Engineer: The target is lipopolysaccharide heptosyltransferase I from Helicobacter.

Target sequence: MINPFNVNNAYSLPQHAWLELIAQVCKTHQVLVITYPAVHREFMQALRDYKRCRELDSRNLIIFANNKLPHLIALMTRASLCISPSTGTTHLALNLGVPSIGLYAQYDKPRWGHKDLHYITLEAPRDQLTKAQCQKTIQATTALLEQCLGETKTL

Starting minibinder: MRSSLSRSSRWKEILRLLIRILRNGDFSEDDEDFAAYIAPDFFDDPEDREEGIKRAEARLEAA

The predicted pose of the binder on its target:
Amino acid sequence: MINPFNVNNAYSLPQHAWLELIAQVCKTHQVLVITYPAVHREFMQALRDYKRCRELDSRNLIIFANNKLPHLIALMTRASLCISPSTGTTHLALNLGVPSIGLYAQYDKPRWGHKDLHYITLEAPRDQLTKAQCQKTIQATTALLEQCLGETKTL
Amino acid sequence: MRSSLSRSSRWKEILRLLIRILRNGDFSEDDEDFAAYIAPDFFDDPEDREEGIKRAEARLEAA
Repeated sequence: MINPFNVNNAYSLPQHAWLELIAQVCKTHQVLVITYPAVHREFMQALRDYKRCRELDSRNLIIFANNKLPHLIALMTRASLCISPSTGTTHLALNLGVPSIGLYAQYDKPRWGHKDLHYITLEAPRDQLTKAQCQKTIQATTALLEQCLGETKTL
Repeated sequence: MRSSLSRSSRWKEILRLLIRILRNGDFSEDDEDFAAYIAPDFFDDPEDREEGIKRAEARLEAA
């Protein structure tokens, strides 16, 4: 599961970098994105625009539009991994025992440590991240994803 | 204590749950139109809930 949404905090990837990350993960894994009314239309338009110019294996991608907490919980508990910025979605995933990768500002990391939370540091707010910083973050996130899924196989 | 299900089995369970949500959905009027955007292929977003169900069932059969 990938949550690309952080409307309350500037520390996230820009939307095009989230779509690059989603496209990269879709090469080898199944991806679920759960949208909600405030973000859905903008996200779907950006996704359509991305696919005009870039490859994305949509056979491995599901977008589910949702505003029901019980449905979110039921879907989330079936995910092998959650990738999210610092949001309530990250807290919910961890409380449900879902392993998580958090894309966080350095100052957020020590606030509430969790055994199932792995950190990727965002060097700047979304509007200040360079292309090189976005690419580095995408590569680091993908590498950490493979580690987390590999550890699950050995247990 | 999460189940040690395979990633393929977890994906199939997600698809089955999405089909149940769409069939049995406790949707508001806005949610019914919104949930029709369950897009296994986002280039061909379904116009309604029945098309979303058909696409999810096709994905489940292919998995």

Analyst: All structures and binding outcomes here are computed predictions, not measurements.

Engineer: What do F27Y and A35G do to the binder?

Analyst: The mutant outperforms the starting design in silico and becomes the parent. Neither old residue has a steady contact, whereas Y27 rests against target K68 and G35 grazes target A65. The pose shifts, bringing binder F42 onto target L61 and releasing binder R2. Either replacement could be responsible.

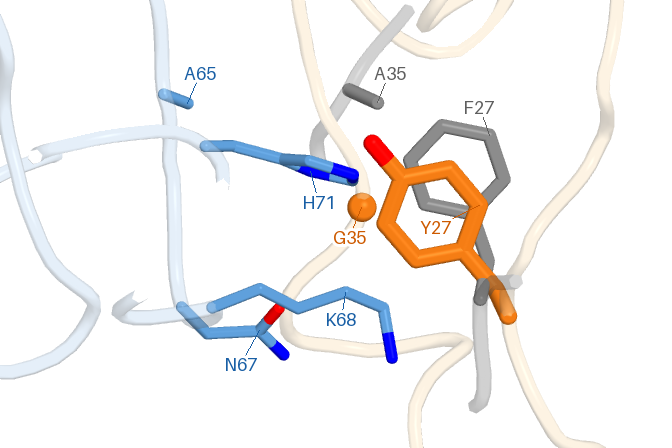
Binder F27Y and A35G near target A65, N67, K68 and H71, with old side chains gray, new ones orange and target residues blue. Here and below, any dashes link polar atoms that lie close in one sampled model; the description keeps to bonds found in a majority of the models.

Engineer: What about Y27E with R59I?

Analyst: It underperforms the parent in silico. E27 loses the tyrosine's contact with target K68, despite the complementary charge. Binder R59, in the second helix, hydrogen-bonds to the backbone of target S58, R59 and L61, which an isoleucine side chain cannot do. The salt bridge from binder D31 to target K68 also disappears.

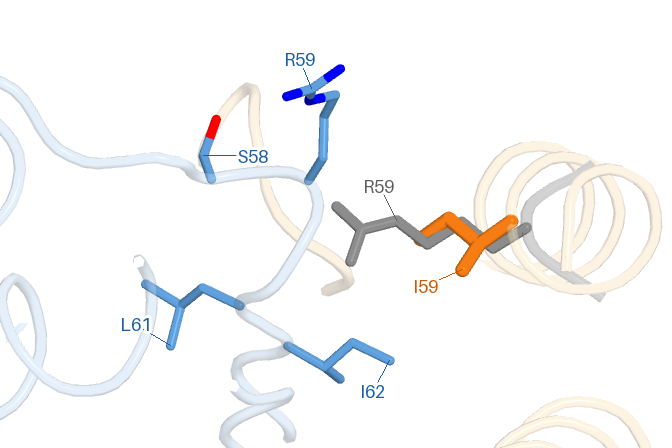
Binder R59I beside target S58, R59, L61 and I62.

Engineer: And R10V with R59Y?

Analyst: In silico, this pair underperforms. In the parent, R10 lies against target S80 and binder R59 makes those backbone bonds. The mutant has no reliable pose, so I cannot say which arginine is missed.

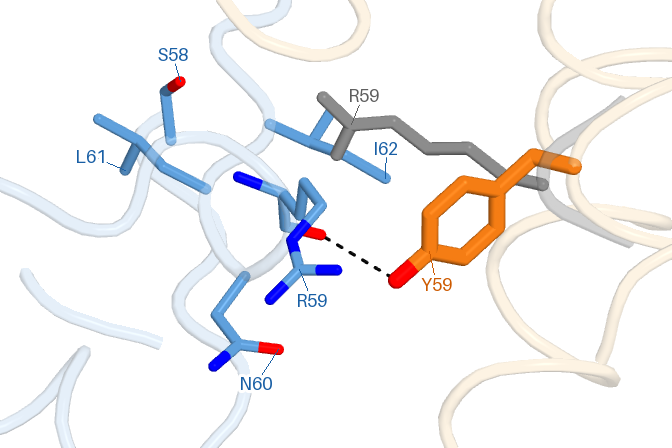
Binder R59Y with target residues S58 through I62.

Engineer: How does L15F fare alone?

Analyst: It performs about like the parent in silico and is not kept. L15, in the first helix, only brushes target I62. The larger ring makes fuller contact, but binder R59 loses its bond to target S58, perhaps offsetting that gain.

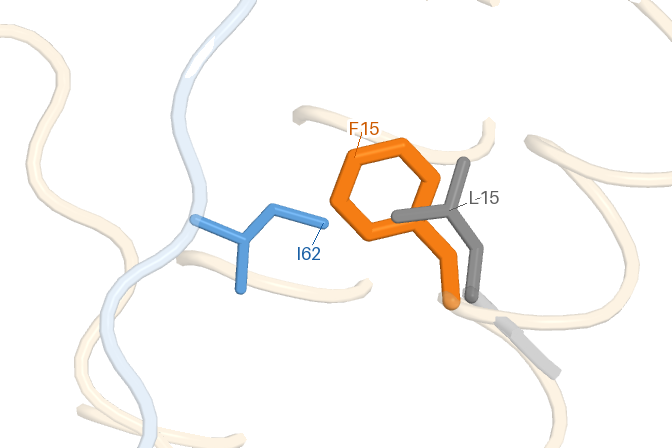
Binder L15F next to target I62.

Engineer: Suppose L18W is combined with R59Y.

Analyst: That underperforms by a wide margin in silico. Binder L18 sits in a hydrophobic patch formed by target I62, F64 and L75, where tryptophan may be too bulky. This is only an inference, since the mutant cannot be placed confidently and also lacks the arginine.

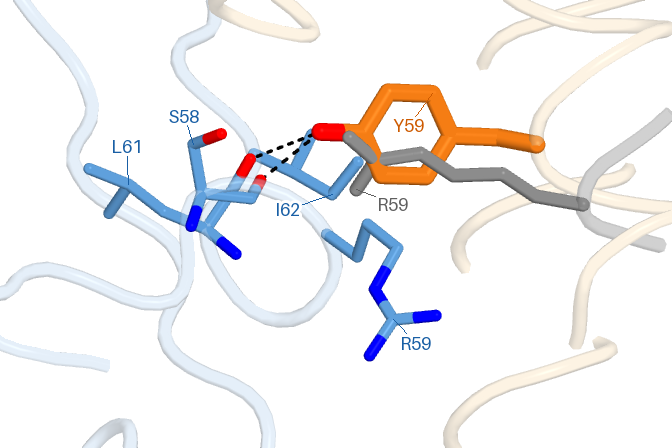
Binder R59Y alongside target S58, R59, L61 and I62.

Engineer: What if R59Y comes with Y37A?

Analyst: The mutant underperforms in silico. Y37, on the binder's strand, leans on target H40, while alanine only skims target I63, F64 and A65. Y59 still bonds to the backbone of target S58 and L61 and touches target R59 and I62. The missing ring at 37 may matter, but every mutant with Y59 has fallen behind too.

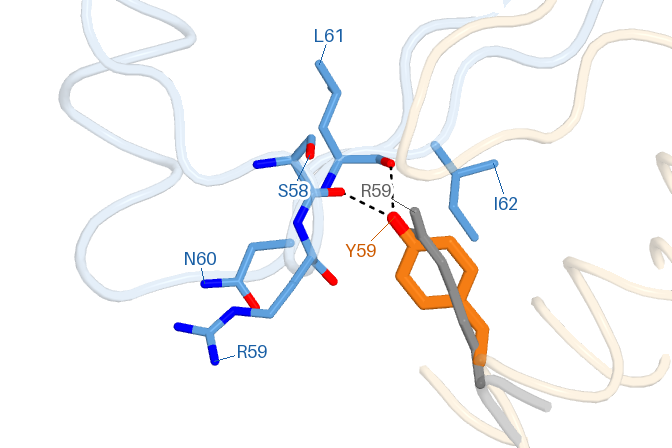
Binder R59Y near target S58, R59, N60, L61 and I62.

Engineer: How about W11L and D31Q?

Analyst: Together they underperform in silico, with no dependable pose. Binder W11 hydrogen-bonds to target Q30 and covers target V31, L32 and I62. Leucine is smaller and has no side-chain donor, while glutamine lacks the charge that pairs D31 with target K68. Both losses could contribute.

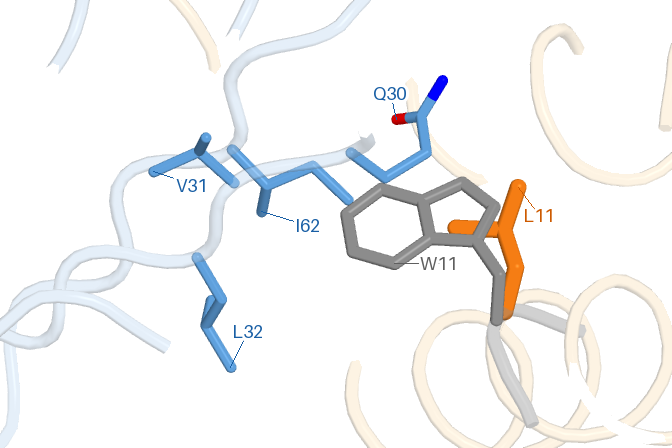
Binder W11L among target Q30, V31, L32 and I62.

Engineer: What happens with F42V?

Analyst: It roughly matches the parent in silico, and F42 stays. This loop phenylalanine reaches target L47, K51, S58, L61 and I63, of which valine keeps only L47. New hydrogen bonds from binder R2 to target T77 and binder R7 to target H29 may compensate.

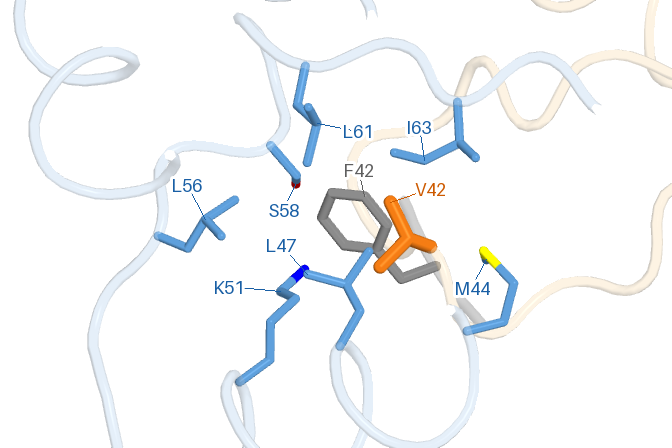
Binder F42V with target L47, K51, S58, L61 and I63.

Engineer: And G35M?

Analyst: Methionine underperforms glycine in silico. G35 lies on the binder's strand, just touching target A65. A long side chain might obstruct that approach, though there is no trustworthy mutant pose to confirm it.

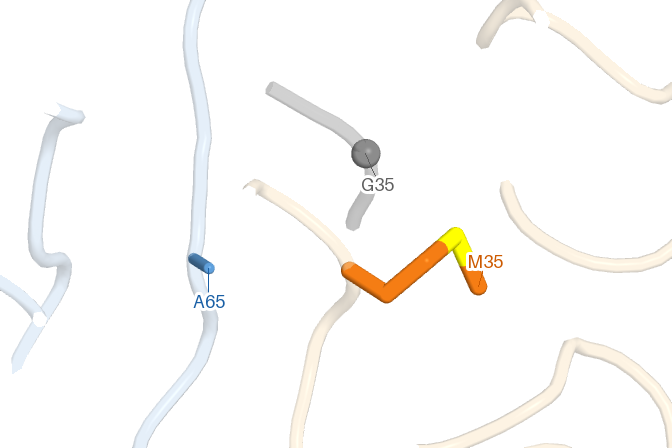
Binder G35M beside target A65.

Engineer: What comes of E13Q, A39K and R59K together?

Analyst: This mutant underperforms in silico, and its placement is uncertain. In the parent, E13 grazes target R78 and A39 has no stable partner. Lysine at 59 keeps the charge but lacks arginine's branched array of hydrogen-bond donors. The other two replacements make the binder more positive, which may suit this basic surface poorly.

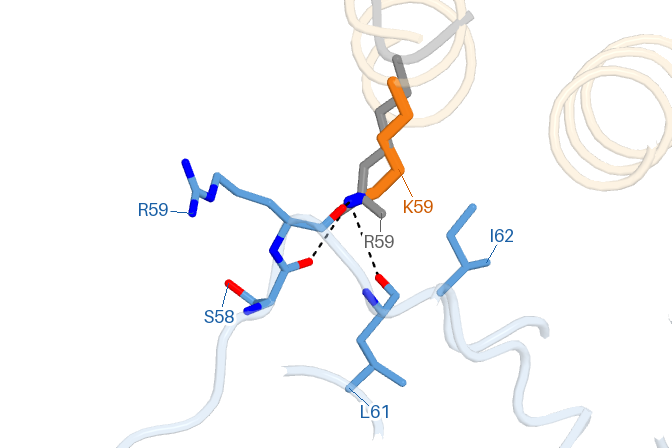
Binder R59K near target S58, R59, L61 and I62.

Engineer: What does L17A do?

Analyst: It outperforms the parent in silico and is carried forward. L17, in the first helix, contacts target A74, L75 and R78, and alanine retains only R78. Elsewhere, binder E32 gains a salt bridge to target R41 and binder D33 settles against the same residue, although binder D31 loses its bridge and binder R20 nears the like-charged target R78. The smaller side chain may let the binder seat differently.

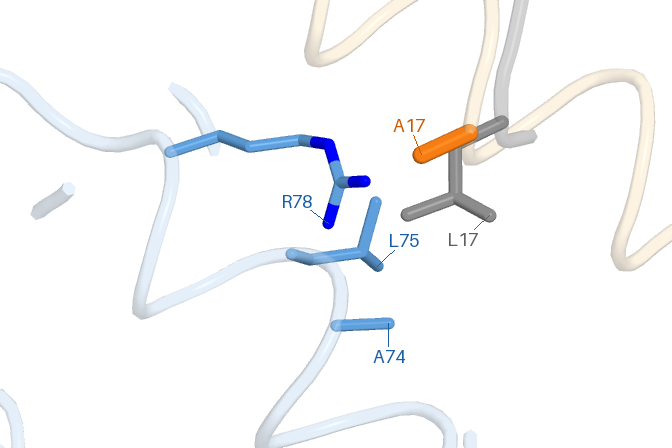
Binder L17A facing target A74, L75 and R78.

Engineer: How do Y37F and F43Y compare with that parent?

Analyst: They underperform it in silico. Binder Y37 now hydrogen-bonds to target H40 and nestles against target H40, M44 and I63. Phenylalanine, lacking the hydroxyl, keeps only the backbone bond to target I63. Binder F43 touches target L47, R48 and K51, but Y43 holds none of them steadily, so either change could explain the drop.

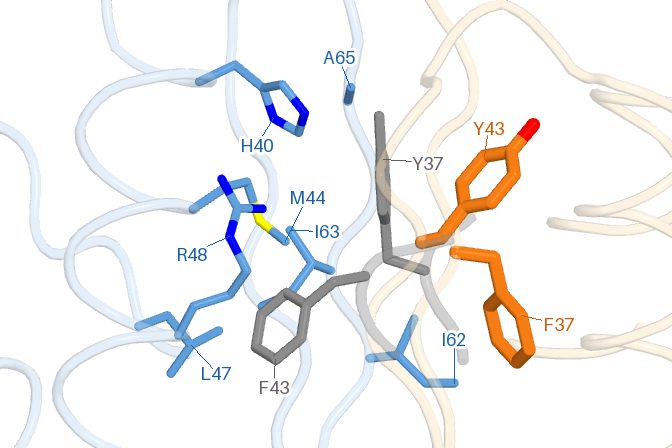
Binder Y37F and F43Y with target H40, M44, L47, R48 and I63.

Engineer: And F42Q?

Analyst: Glutamine underperforms in silico. The ring's contacts with target L47, S58, L61 and I63 vanish, as do the salt bridges from binder E32 and D33 to target R41. Since valine is tolerated in the earlier parent, this position seems to need hydrophobic character more than a ring.

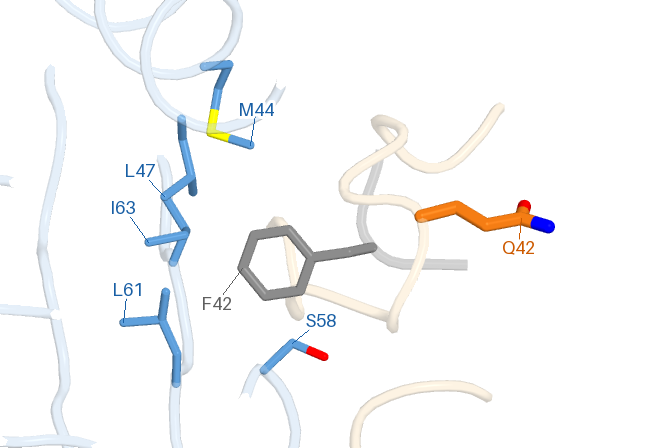
Binder F42Q near target M44, L47, S58, L61 and I63.

Engineer: What about N24S, S28D and A39G?

Analyst: In silico the trio outperforms the parent and takes its place. Position 24 has no steady contact either way. D28 gains one with target N67, and G39 only brushes target S58 and L61, where alanine sat against S58. Binder D26 and F34 also engage target H71. The loops may fit better, but no single replacement can be credited.

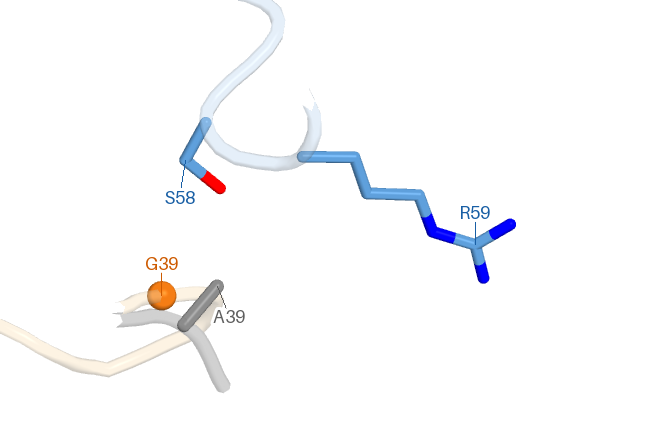
Binder A39G beside target S58 and R59.

Engineer: How does G35L with I38Y turn out?

Analyst: It underperforms heavily in silico. L35 preserves glycine's backbone bond to target A65, while Y38 trades isoleucine's contact with target I62 for target H40 and I63, including a backbone bond to I63. Binder W11 loses target L32, binder D26 its bond to target H71, and binder E32 its salt bridge. Added bulk around the strand may disturb the wider fit.

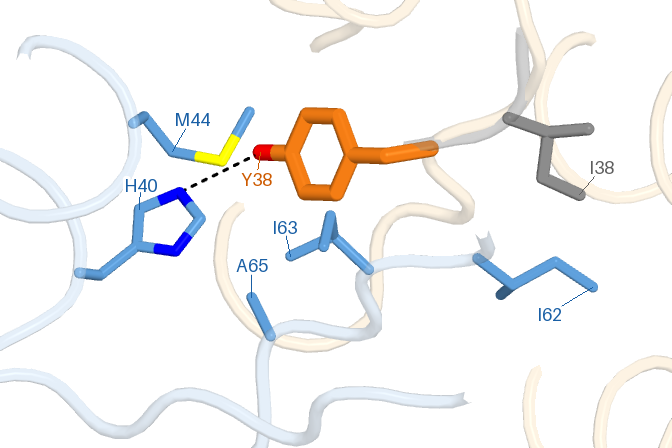
Binder I38Y with target H40, M44, I62, I63 and A65.

Engineer: And R7V with F42I?

Analyst: The result is about level in silico, so the parent stands. Binder R7 hydrogen-bonds to target H29 and rests on target L149, whereas valine just skims target S80 and L149. I42 keeps only target S58 among the ring's partners. Binder I14 picks up target A79, but the contacts do not really explain why the losses cost so little.

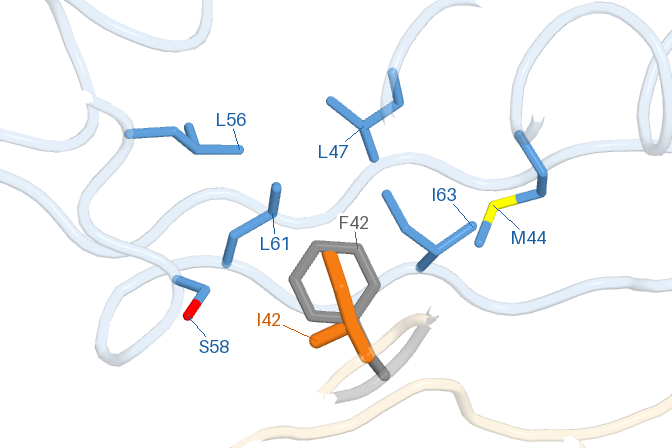
Binder F42I near target M44, L47, S58, L61 and I63.

Engineer: What is the effect of A36V and A56L?

Analyst: This mutant outperforms the parent in silico, and both replacements are kept. V36, on the strand, touches target I63 and F64 as lightly as alanine does, and L56, in the second helix, newly grazes target I62. Binder F42 gains a backbone hydrogen bond to target R48 and contact with target K51, while binder A17, E32 and I38 lose contacts. The benefit may be indirect, as the new side chains' own contacts explain little.

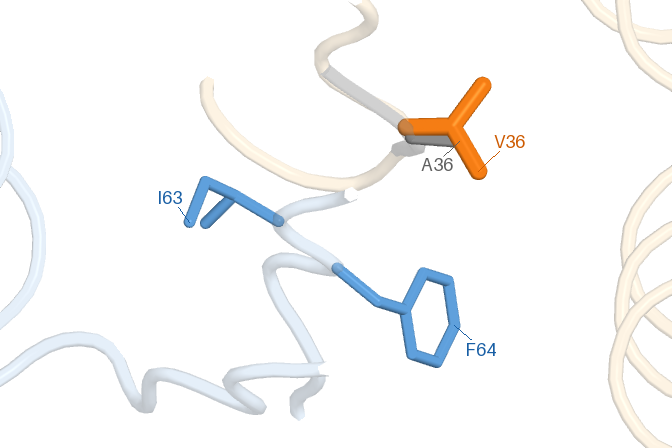
Binder A36V next to target I63 and F64.

Engineer: Which design is best overall?

Analyst: That latest mutant, which far outperforms the start in silico. It carries L17A, N24S, F27Y, S28D, A35G, A36V, A39G and A56L.

Its sequence: MRSSLSRSSRWKEILRALIRILRSGDYDEDDEDFGVYIGPDFFDDPEDREEGIKRLEARLEAA

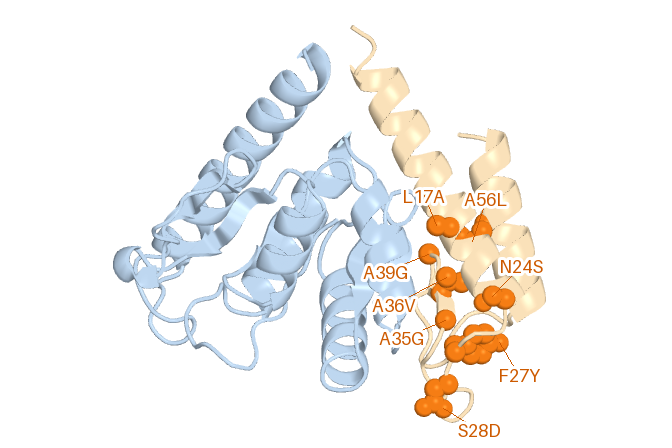
The final complex, with the target pale blue, the binder pale orange and side chains that differ from the start as orange spheres.

Engineer: What does this target want from a binder?

Analyst: The predictions favor a hydrophobic face on the first helix, with W11 at target Q30, V31, L32 and I62, L18 and I21 over target F64 and L75, and a small alanine at 17. They also favor a strand whose backbone pairs with target I63 and A65, with glycine at 35 and a tyrosine at 37 that bonds to target H40. Binder position 42 suits a hydrophobic residue, with phenylalanine reaching furthest across target M44, L47, L61 and I63.

Around that core, the final model pairs binder D33 and D44 with target R41 and R48, and binder R59 with the target backbone. Every mutant replacing that arginine underperforms in silico, though always alongside other replacements. The predictions disfavor large side chains at 35 and polar glutamine at 42, and, less certainly, extra bulk at 18 or 38 and the loss of W11, Y37 or F43.